The target is 7,8-dihydroneopterin aldolase from Pseudomonadota.

Target sequence: MKIKIKDFKLKTNLGIYGWEKNFEREIIINLELEIKDSQALQSDKIEDTVDYELIYNQIKQLIFSKKFNLIERMAQEIVDLIMLDSRINKCKIEIDKMNIFEEVRSCAVSLESKRN

Starting minibinder sequence: GKNVELIVHLRVIRELPNGDYQYILPVFYTVDGEFRVLNYILPEEQDDEDYEALAEELIEEIRQ

A model of the two together, with the target as the first chain:
Amino acid sequence: MKIKIKDFKLKTNLGIYGWEKNFEREIIINLELEIKDSQALQSDKIEDTVDYELIYNQIKQLIFSKKFNLIERMAQEIVDLIMLDSRINKCKIEIDKMNIFEEVRSCAVSLESKRN
Amino acid sequence: GKNVELIVHLRVIRELPNGDYQYILPVFYTVDGEFRVLNYILPEEQDDEDYEALAEELIEEIRQ
Repeated sequence: MKIKIKDFKLKTNLGIYGWEKNFEREIIINLELEIKDSQALQSDKIEDTVDYELIYNQIKQLIFSKKFNLIERMAQEIVDLIMLDSRINKCKIEIDKMNIFEEVRSCAVSLESKRN
Repeated sequence: GKNVELIVHLRVIRELPNGDYQYILPVFYTVDGEFRVLNYILPEEQDDEDYEALAEELIEEIRQ
């Protein structure tokens, strides 16, 4: 089973420059999870799948607990956190850093981690 | 009555092994400061703007 969490928007401090560390900007997170096959996959029940509240709160807590210099580091730490759930076989993340430059809408990173 | 505040909503698509899709709108909110979650299942995929509007409508229904 695949689960996509789309357009998860947060405001945070991200960047290596001094002016960036005192400035919040919007980031957009897109996640794609592959879940281990189980009896839960034959059920419509939301409780038989990934807990979206837990994912939201874990990511929010991680991002607010520290200031990241590099977007790829933030992406890697989010993926590592998600992959602690042994039911997840694969996690693909894309993070868009919005409004980097006047002439650039966003700068993005994409990472993938697989259990095997 | 109740003090109901919308915190955030998510946009979730589940691709089932049989190739079917489920479209889920998890809405995170508070009732008198107490955290709550509603996982609303949609009949079909919606645009981003429709997700936001629906989340607000659901919160208003909770307020009564």

All structures and binding outcomes here are computed predictions, not measurements.

## Candidate 1: R14K and F28W

The edits R14K and F28W are together predicted to reduce affinity relative to the starting design, which remains the current lead. Binder position 14, on the first strand, keeps target I3 but exchanges T49 for Y52. On the second strand, W28 keeps target E53 but trades Y56 for Y52. Binder I24 and N39 also lose target I46, and binder P26 loses target Y52. The larger ring may disturb the fit, although the two edits cannot be separated here.

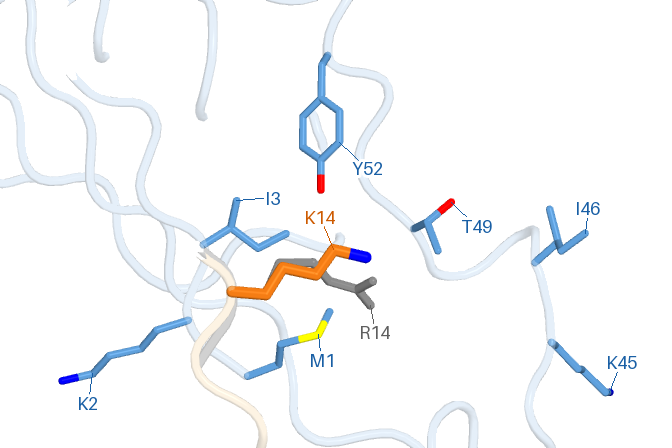
R14K near target I3, T49 and Y52, with the old side chain in gray, the new one in orange and target residues in blue. In every panel, a dashed line is a polar contact in that particular model; only those that persist from model to model count as bonds in the text.

## Candidate 2: D48I

With D48I on the binder, predicted affinity roughly matches the current lead. Binder D48, in the helix, sits near the like charge of target D7. Isoleucine removes that charge and rests against D7, while binder L10 loses target Y56. Any relief of repulsion appears small or offset, and the edit is not retained.

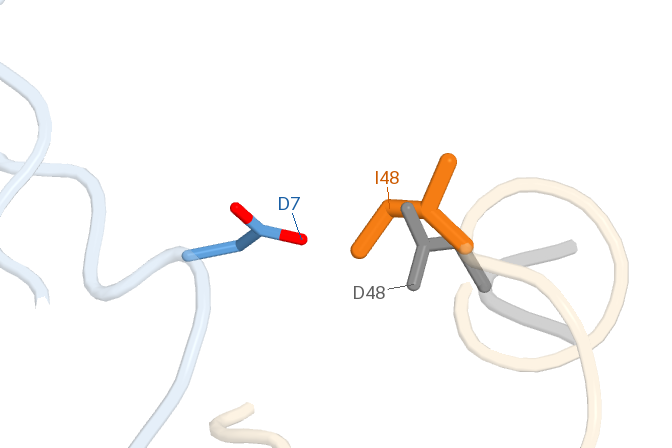
D48I beside target D7.

## Candidate 3: V12D and E15Q

Modelled binding strength for the variant with V12D and E15Q is far lower than for the current lead. No reliable bound arrangement emerges, and both edits are dropped. In the lead's first strand, V12 lies against target Y52, and E15 forms a backbone hydrogen bond with target K2. Glutamine can make the same backbone bond, so a charge at the hydrophobic position 12 is the likelier cause, though it is not tested alone.

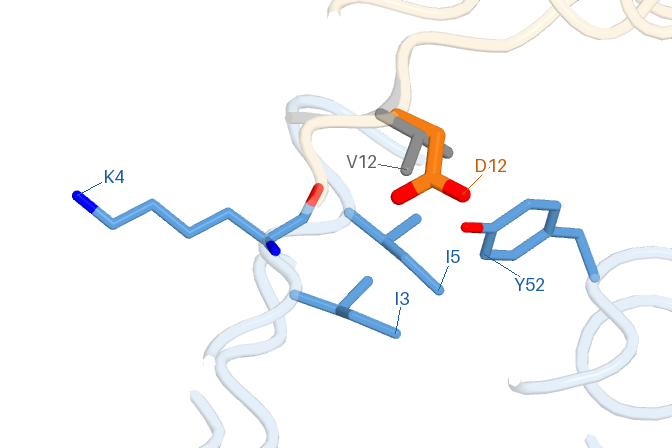
V12D laid onto the earlier design's pose, near target I3, K4, I5 and Y52.

## Candidate 4: L16H and I24L

After L16H and I24L, the predicted interface is plausibly as stable as before. At the end of the binder's first strand, histidine keeps leucine's contact with target M1. On the second strand, I24 meets target I46 and Y52, whereas L24 only grazes Y52. Binder L10 and V12 gain target I5 and binder P17 gains M1, but binder L10 and N39 lose target Y56 and I46, respectively. These shifts may cancel, and neither edit is kept.

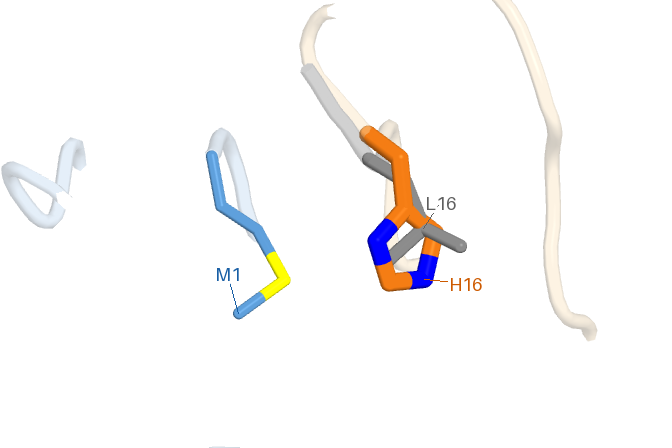
L16H beside target M1.

## Candidate 5: F35L

F35L is predicted to be about neutral for affinity. Binder F35, on the third strand, rests against target E53, while the smaller leucine only brushes target N57. Binder I24 and N39 also lose target I46. These contacts seem dispensable in this background, and the current lead is unchanged.

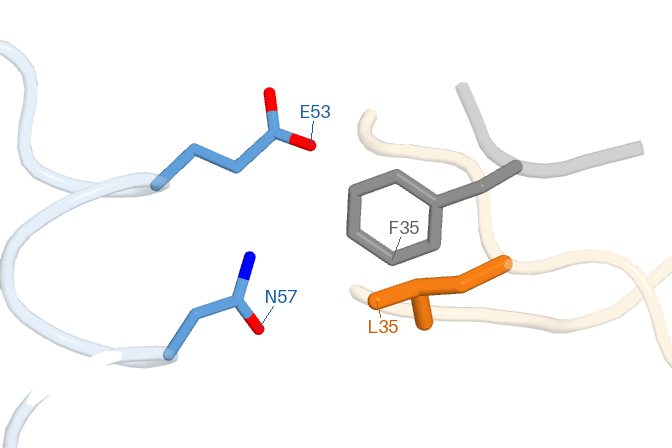
F35L near target E53 and N57.

## Candidate 6: D48A

The D48A variant has about the same computed affinity as the current lead and is not carried forward. Alanine removes the charge near target D7 and makes minimal contact with it, while binder L10 exchanges target Y56 for I5. Since neither alanine nor isoleucine helps, the neighbouring acids probably cost little.

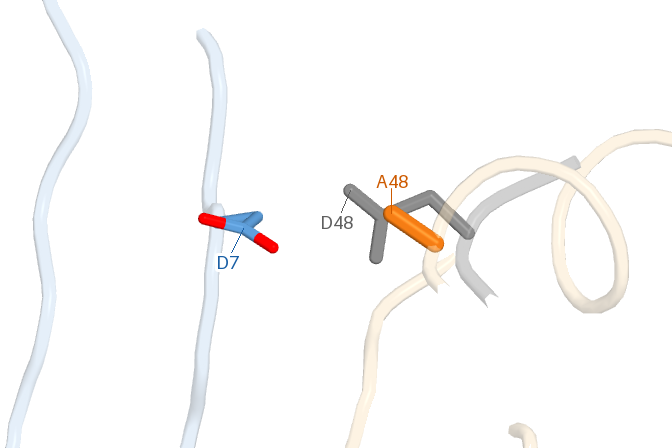
D48A beside target D7.

## Candidate 7: F28Q

Predicted binding for F28Q is far weaker than for the current lead. Binder F28 lies against E53 and Y56 on a target helix, but with glutamine the complex cannot be modelled with confidence. A flexible polar amide is probably a poor substitute for a flat hydrophobic ring beside the tyrosine. The lead keeps F28.

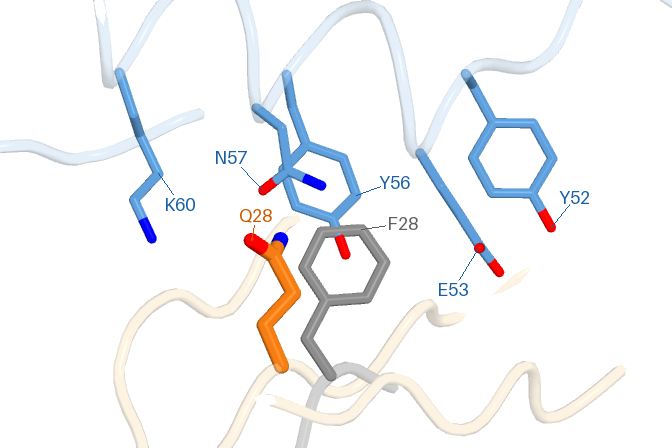
F28Q near target Y52, E53, Y56, N57 and K60.

## Candidate 8: L10K

The modelled interface after L10K is plausibly far less stable, and the edit is discarded. Binder L10, on the first strand, contacts the aromatic target residues F8 and Y56. The lysine variant yields no dependable placement on the target, which suggests that this patch cannot readily accommodate a charged group.

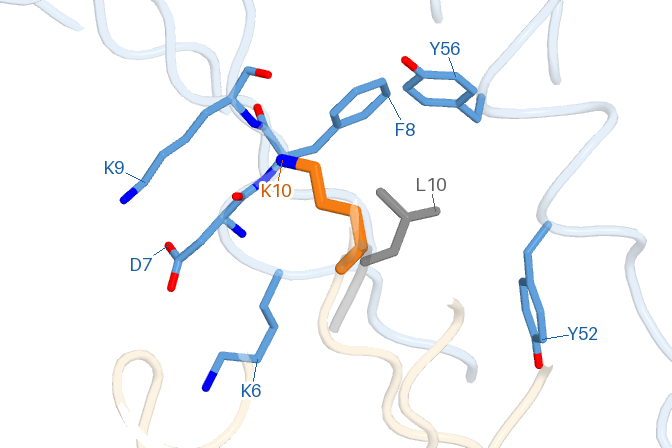
L10K laid onto the earlier design's pose, near target F8, Y52 and Y56.

## Candidate 9: L10M

L10M is predicted to enhance affinity, and this candidate becomes the current lead. Methionine keeps leucine's contacts with target F8 and Y56 and also reaches target I5. Nearby, binder V8 gains target F8, binder F28 gains target Y52, and binder F35 gains target Y56. Methionine is long and flexible like lysine but uncharged, so it probably fills the hydrophobic patch without the cost of burying a charge.

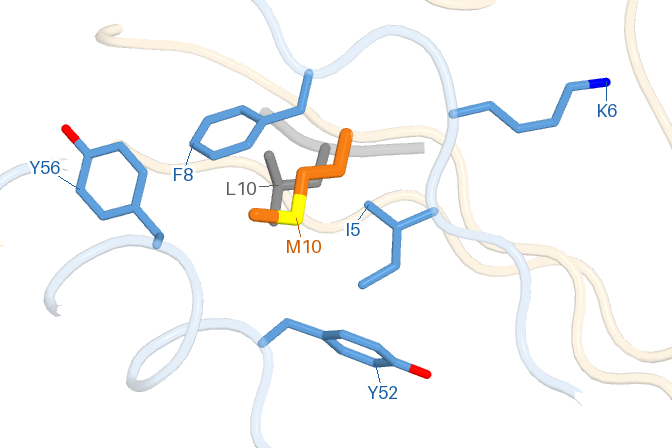
L10M among target I5, F8, Y52 and Y56.

## Candidate 10: R11Y

With R11Y, expected affinity is about level with the current lead. Binder R11, on the first strand, forms a salt bridge with target D7 but also sits near the positive target K6. Tyrosine gives up both charge interactions and preserves the backbone hydrogen bond with K6. Binder D48 gains a salt bridge to K6, binder Y51 gains a hydrogen bond to D7, and binder I41 replaces N39 against target I46. The new polar contacts may compensate for the lost bridge. R11 stays.

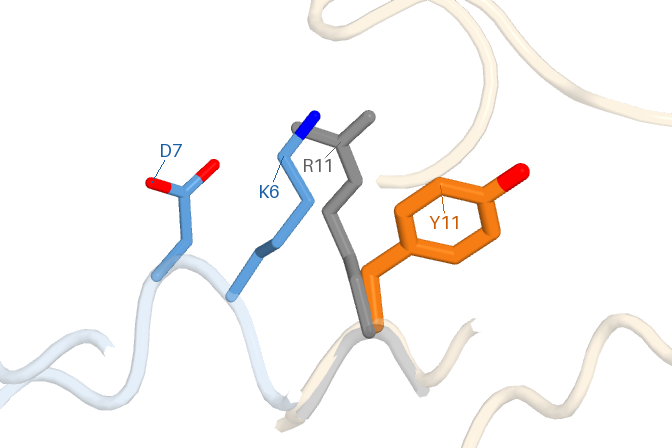
R11Y beside target K6 and D7.

## Candidate 11: I7L and V37T

Predicted binding strength for the variant with I7L and V37T is higher than for the current lead, and both edits are carried forward. Binder position 7, on the first strand, only skims target Y56 with either side chain. On the third strand, T37 keeps valine's contact with target E53 and adds a hydrogen bond to it, while binder N39 loses target I46. Threonine offers a valine-like shape with a hydroxyl suited to a carboxylate. This is a plausible source of the gain, but no variant isolates it.

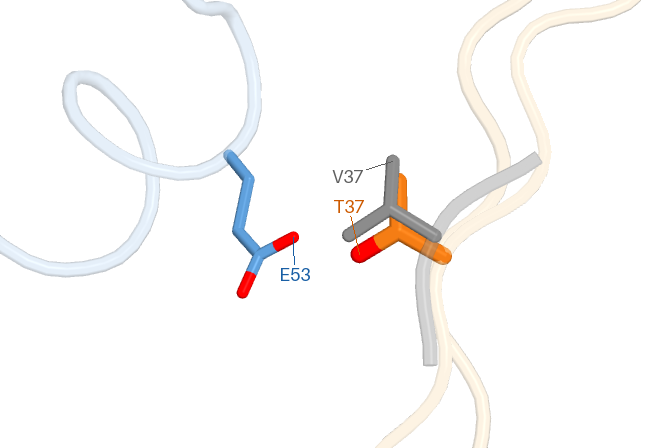
V37T beside target E53.

## Candidate 12: V8T

After V8T, the computed interface is plausibly more stable, making this candidate the current lead. On the binder's first strand, threonine retains valine's contacts with target F8 and Y56 and adds a hydrogen bond to the backbone of target K9. Binder F35 also gains target N57. The benefit probably comes from adding a polar contact with almost no change in side-chain size.

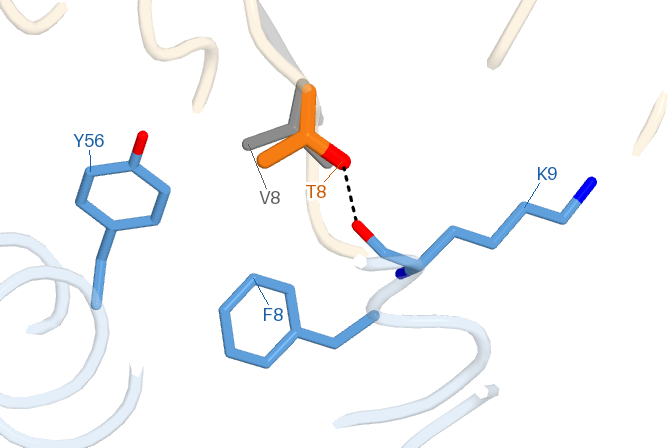
V8T near target F8, K9 and Y56.

## Candidate 13: N39M

The prediction for N39M is essentially affinity-neutral. Binder N39, on the third strand, has only marginal contact with target Y52. Methionine meets that ring more fully, but binder I24 loses it. One hydrophobic contact appears to replace another, and the edit is not kept.

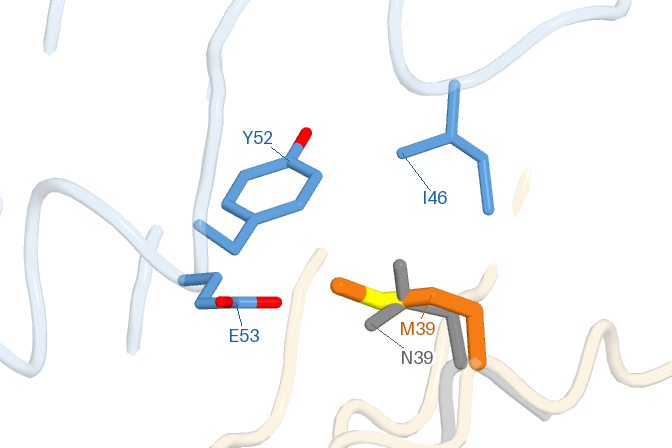
N39M near target I46, Y52 and E53.

## Candidate 14: F35M

With F35M on the binder, modelled affinity roughly matches the current lead, which stands. Methionine keeps phenylalanine's contacts with target E53, Y56 and N57. Elsewhere, binder R11 settles against target D7 and binder I24 loses target Y52. Together with the earlier leucine result, this suggests that position 35 does not need an aromatic ring.

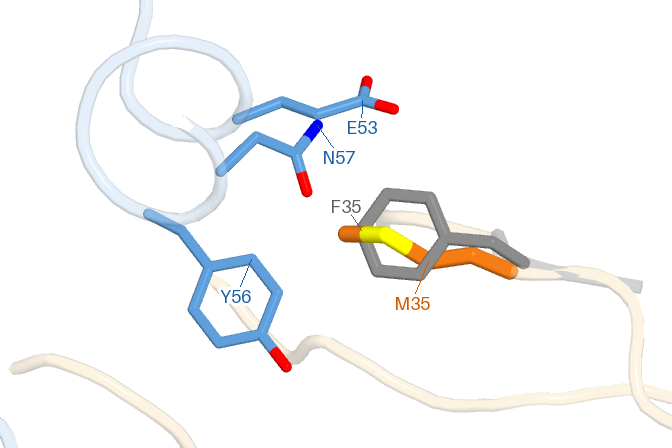
F35M near target E53, Y56 and N57.

## Candidate 15: L16N

Expected binding strength for L16N is about level with the current lead. Leucine and asparagine at binder position 16 both make only slight contact with target M1, and binder P17 gains a contact with target D37. As with histidine earlier, a more polar residue seems tolerated at this edge of the interface. The lead retains L16.

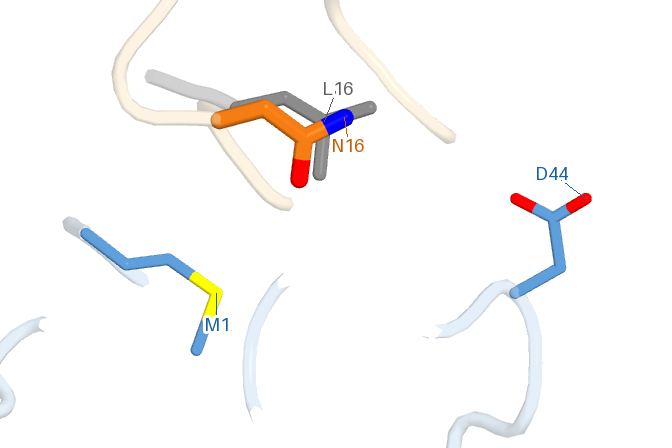
L16N near target M1 and D44.

## Candidate 16: T8Y

The predicted interface after T8Y is plausibly much less stable, so T8 is retained. Tyrosine keeps the contacts with target F8 and Y56 and a hydrogen bond to the backbone of target K9. Binder I13 gains target K6, while binder M10 loses target I5. These modest changes do not explain so large a drop, although the bulky ring may fit poorly where valine and threonine are accommodated.

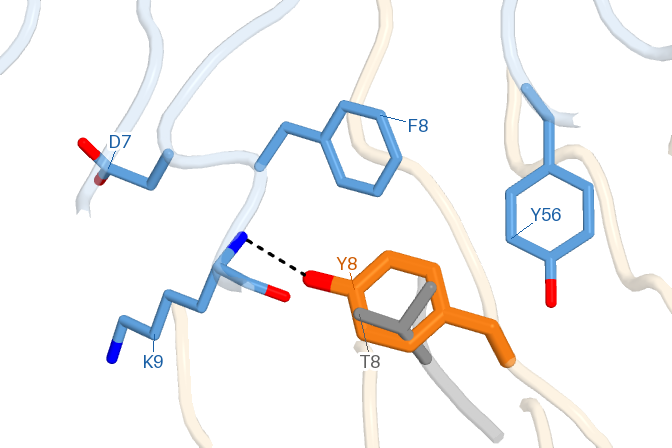
T8Y near target D7, F8, K9 and Y56.

## Candidate 17: F28W

F28W alone is predicted to reduce affinity sharply and is not adopted. Tryptophan contacts the same target residues as phenylalanine: Y52, E53 and Y56. However, binder T8 loses target F8 and binder F35 loses target N57, while binder R14 gains target T49. The contacts do not fully account for the loss, but the larger ring may displace its neighbours. This fits the decline seen when the edit was paired with R14K.

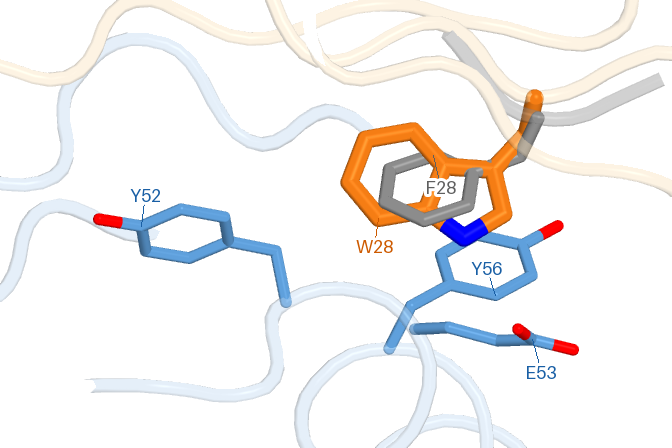
F28W against target Y52, E53 and Y56.

## The resulting design

The best design overall is candidate 12, which carries I7L, V8T, L10M and V37T. It is predicted to bind far better than the starting design, and its interface is modelled with confidence.

Final minibinder sequence: GKNVELLTHMRVIRELPNGDYQYILPVFYTVDGEFRTLNYILPEEQDDEDYEALAEELIEEIRQ

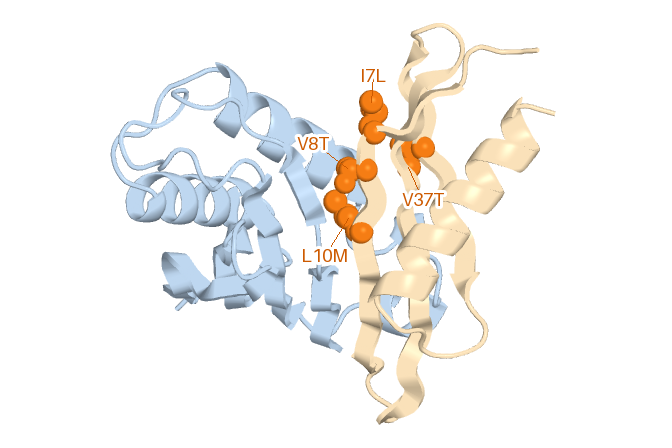
The whole final complex, with the target in pale blue, the binder in pale orange and side chains that differ from the start as orange spheres.

## What the predictions favor

The predictions favor a binder that pairs one strand with the target's first strand and covers the adjacent hydrophobic surface. Binder R11, I13 and E15 make backbone hydrogen bonds with target K6, K4 and K2, respectively. Binder M10, V12, I24, P26 and F28 gather around target Y52, with M10 and F28 also meeting Y56.

Binder position 10 is best served by a flexible, uncharged hydrophobic side chain, with methionine reaching target I5 and F8. Position 28 prefers phenylalanine to both the polar glutamine and the larger tryptophan. Position 8 suits a compact threonine that can bond to the backbone of target K9. Threonine at position 37 complements target E53, although its benefit is seen only together with I7L.

The edits to avoid are those that put a charge at binder position 10, probably also at 12, or an oversized ring at 8 or 28. Binder positions 11, 16, 35, 39 and 48 tolerate the substitutions tried, and removing the like charge near target D7 brings no clear predicted gain.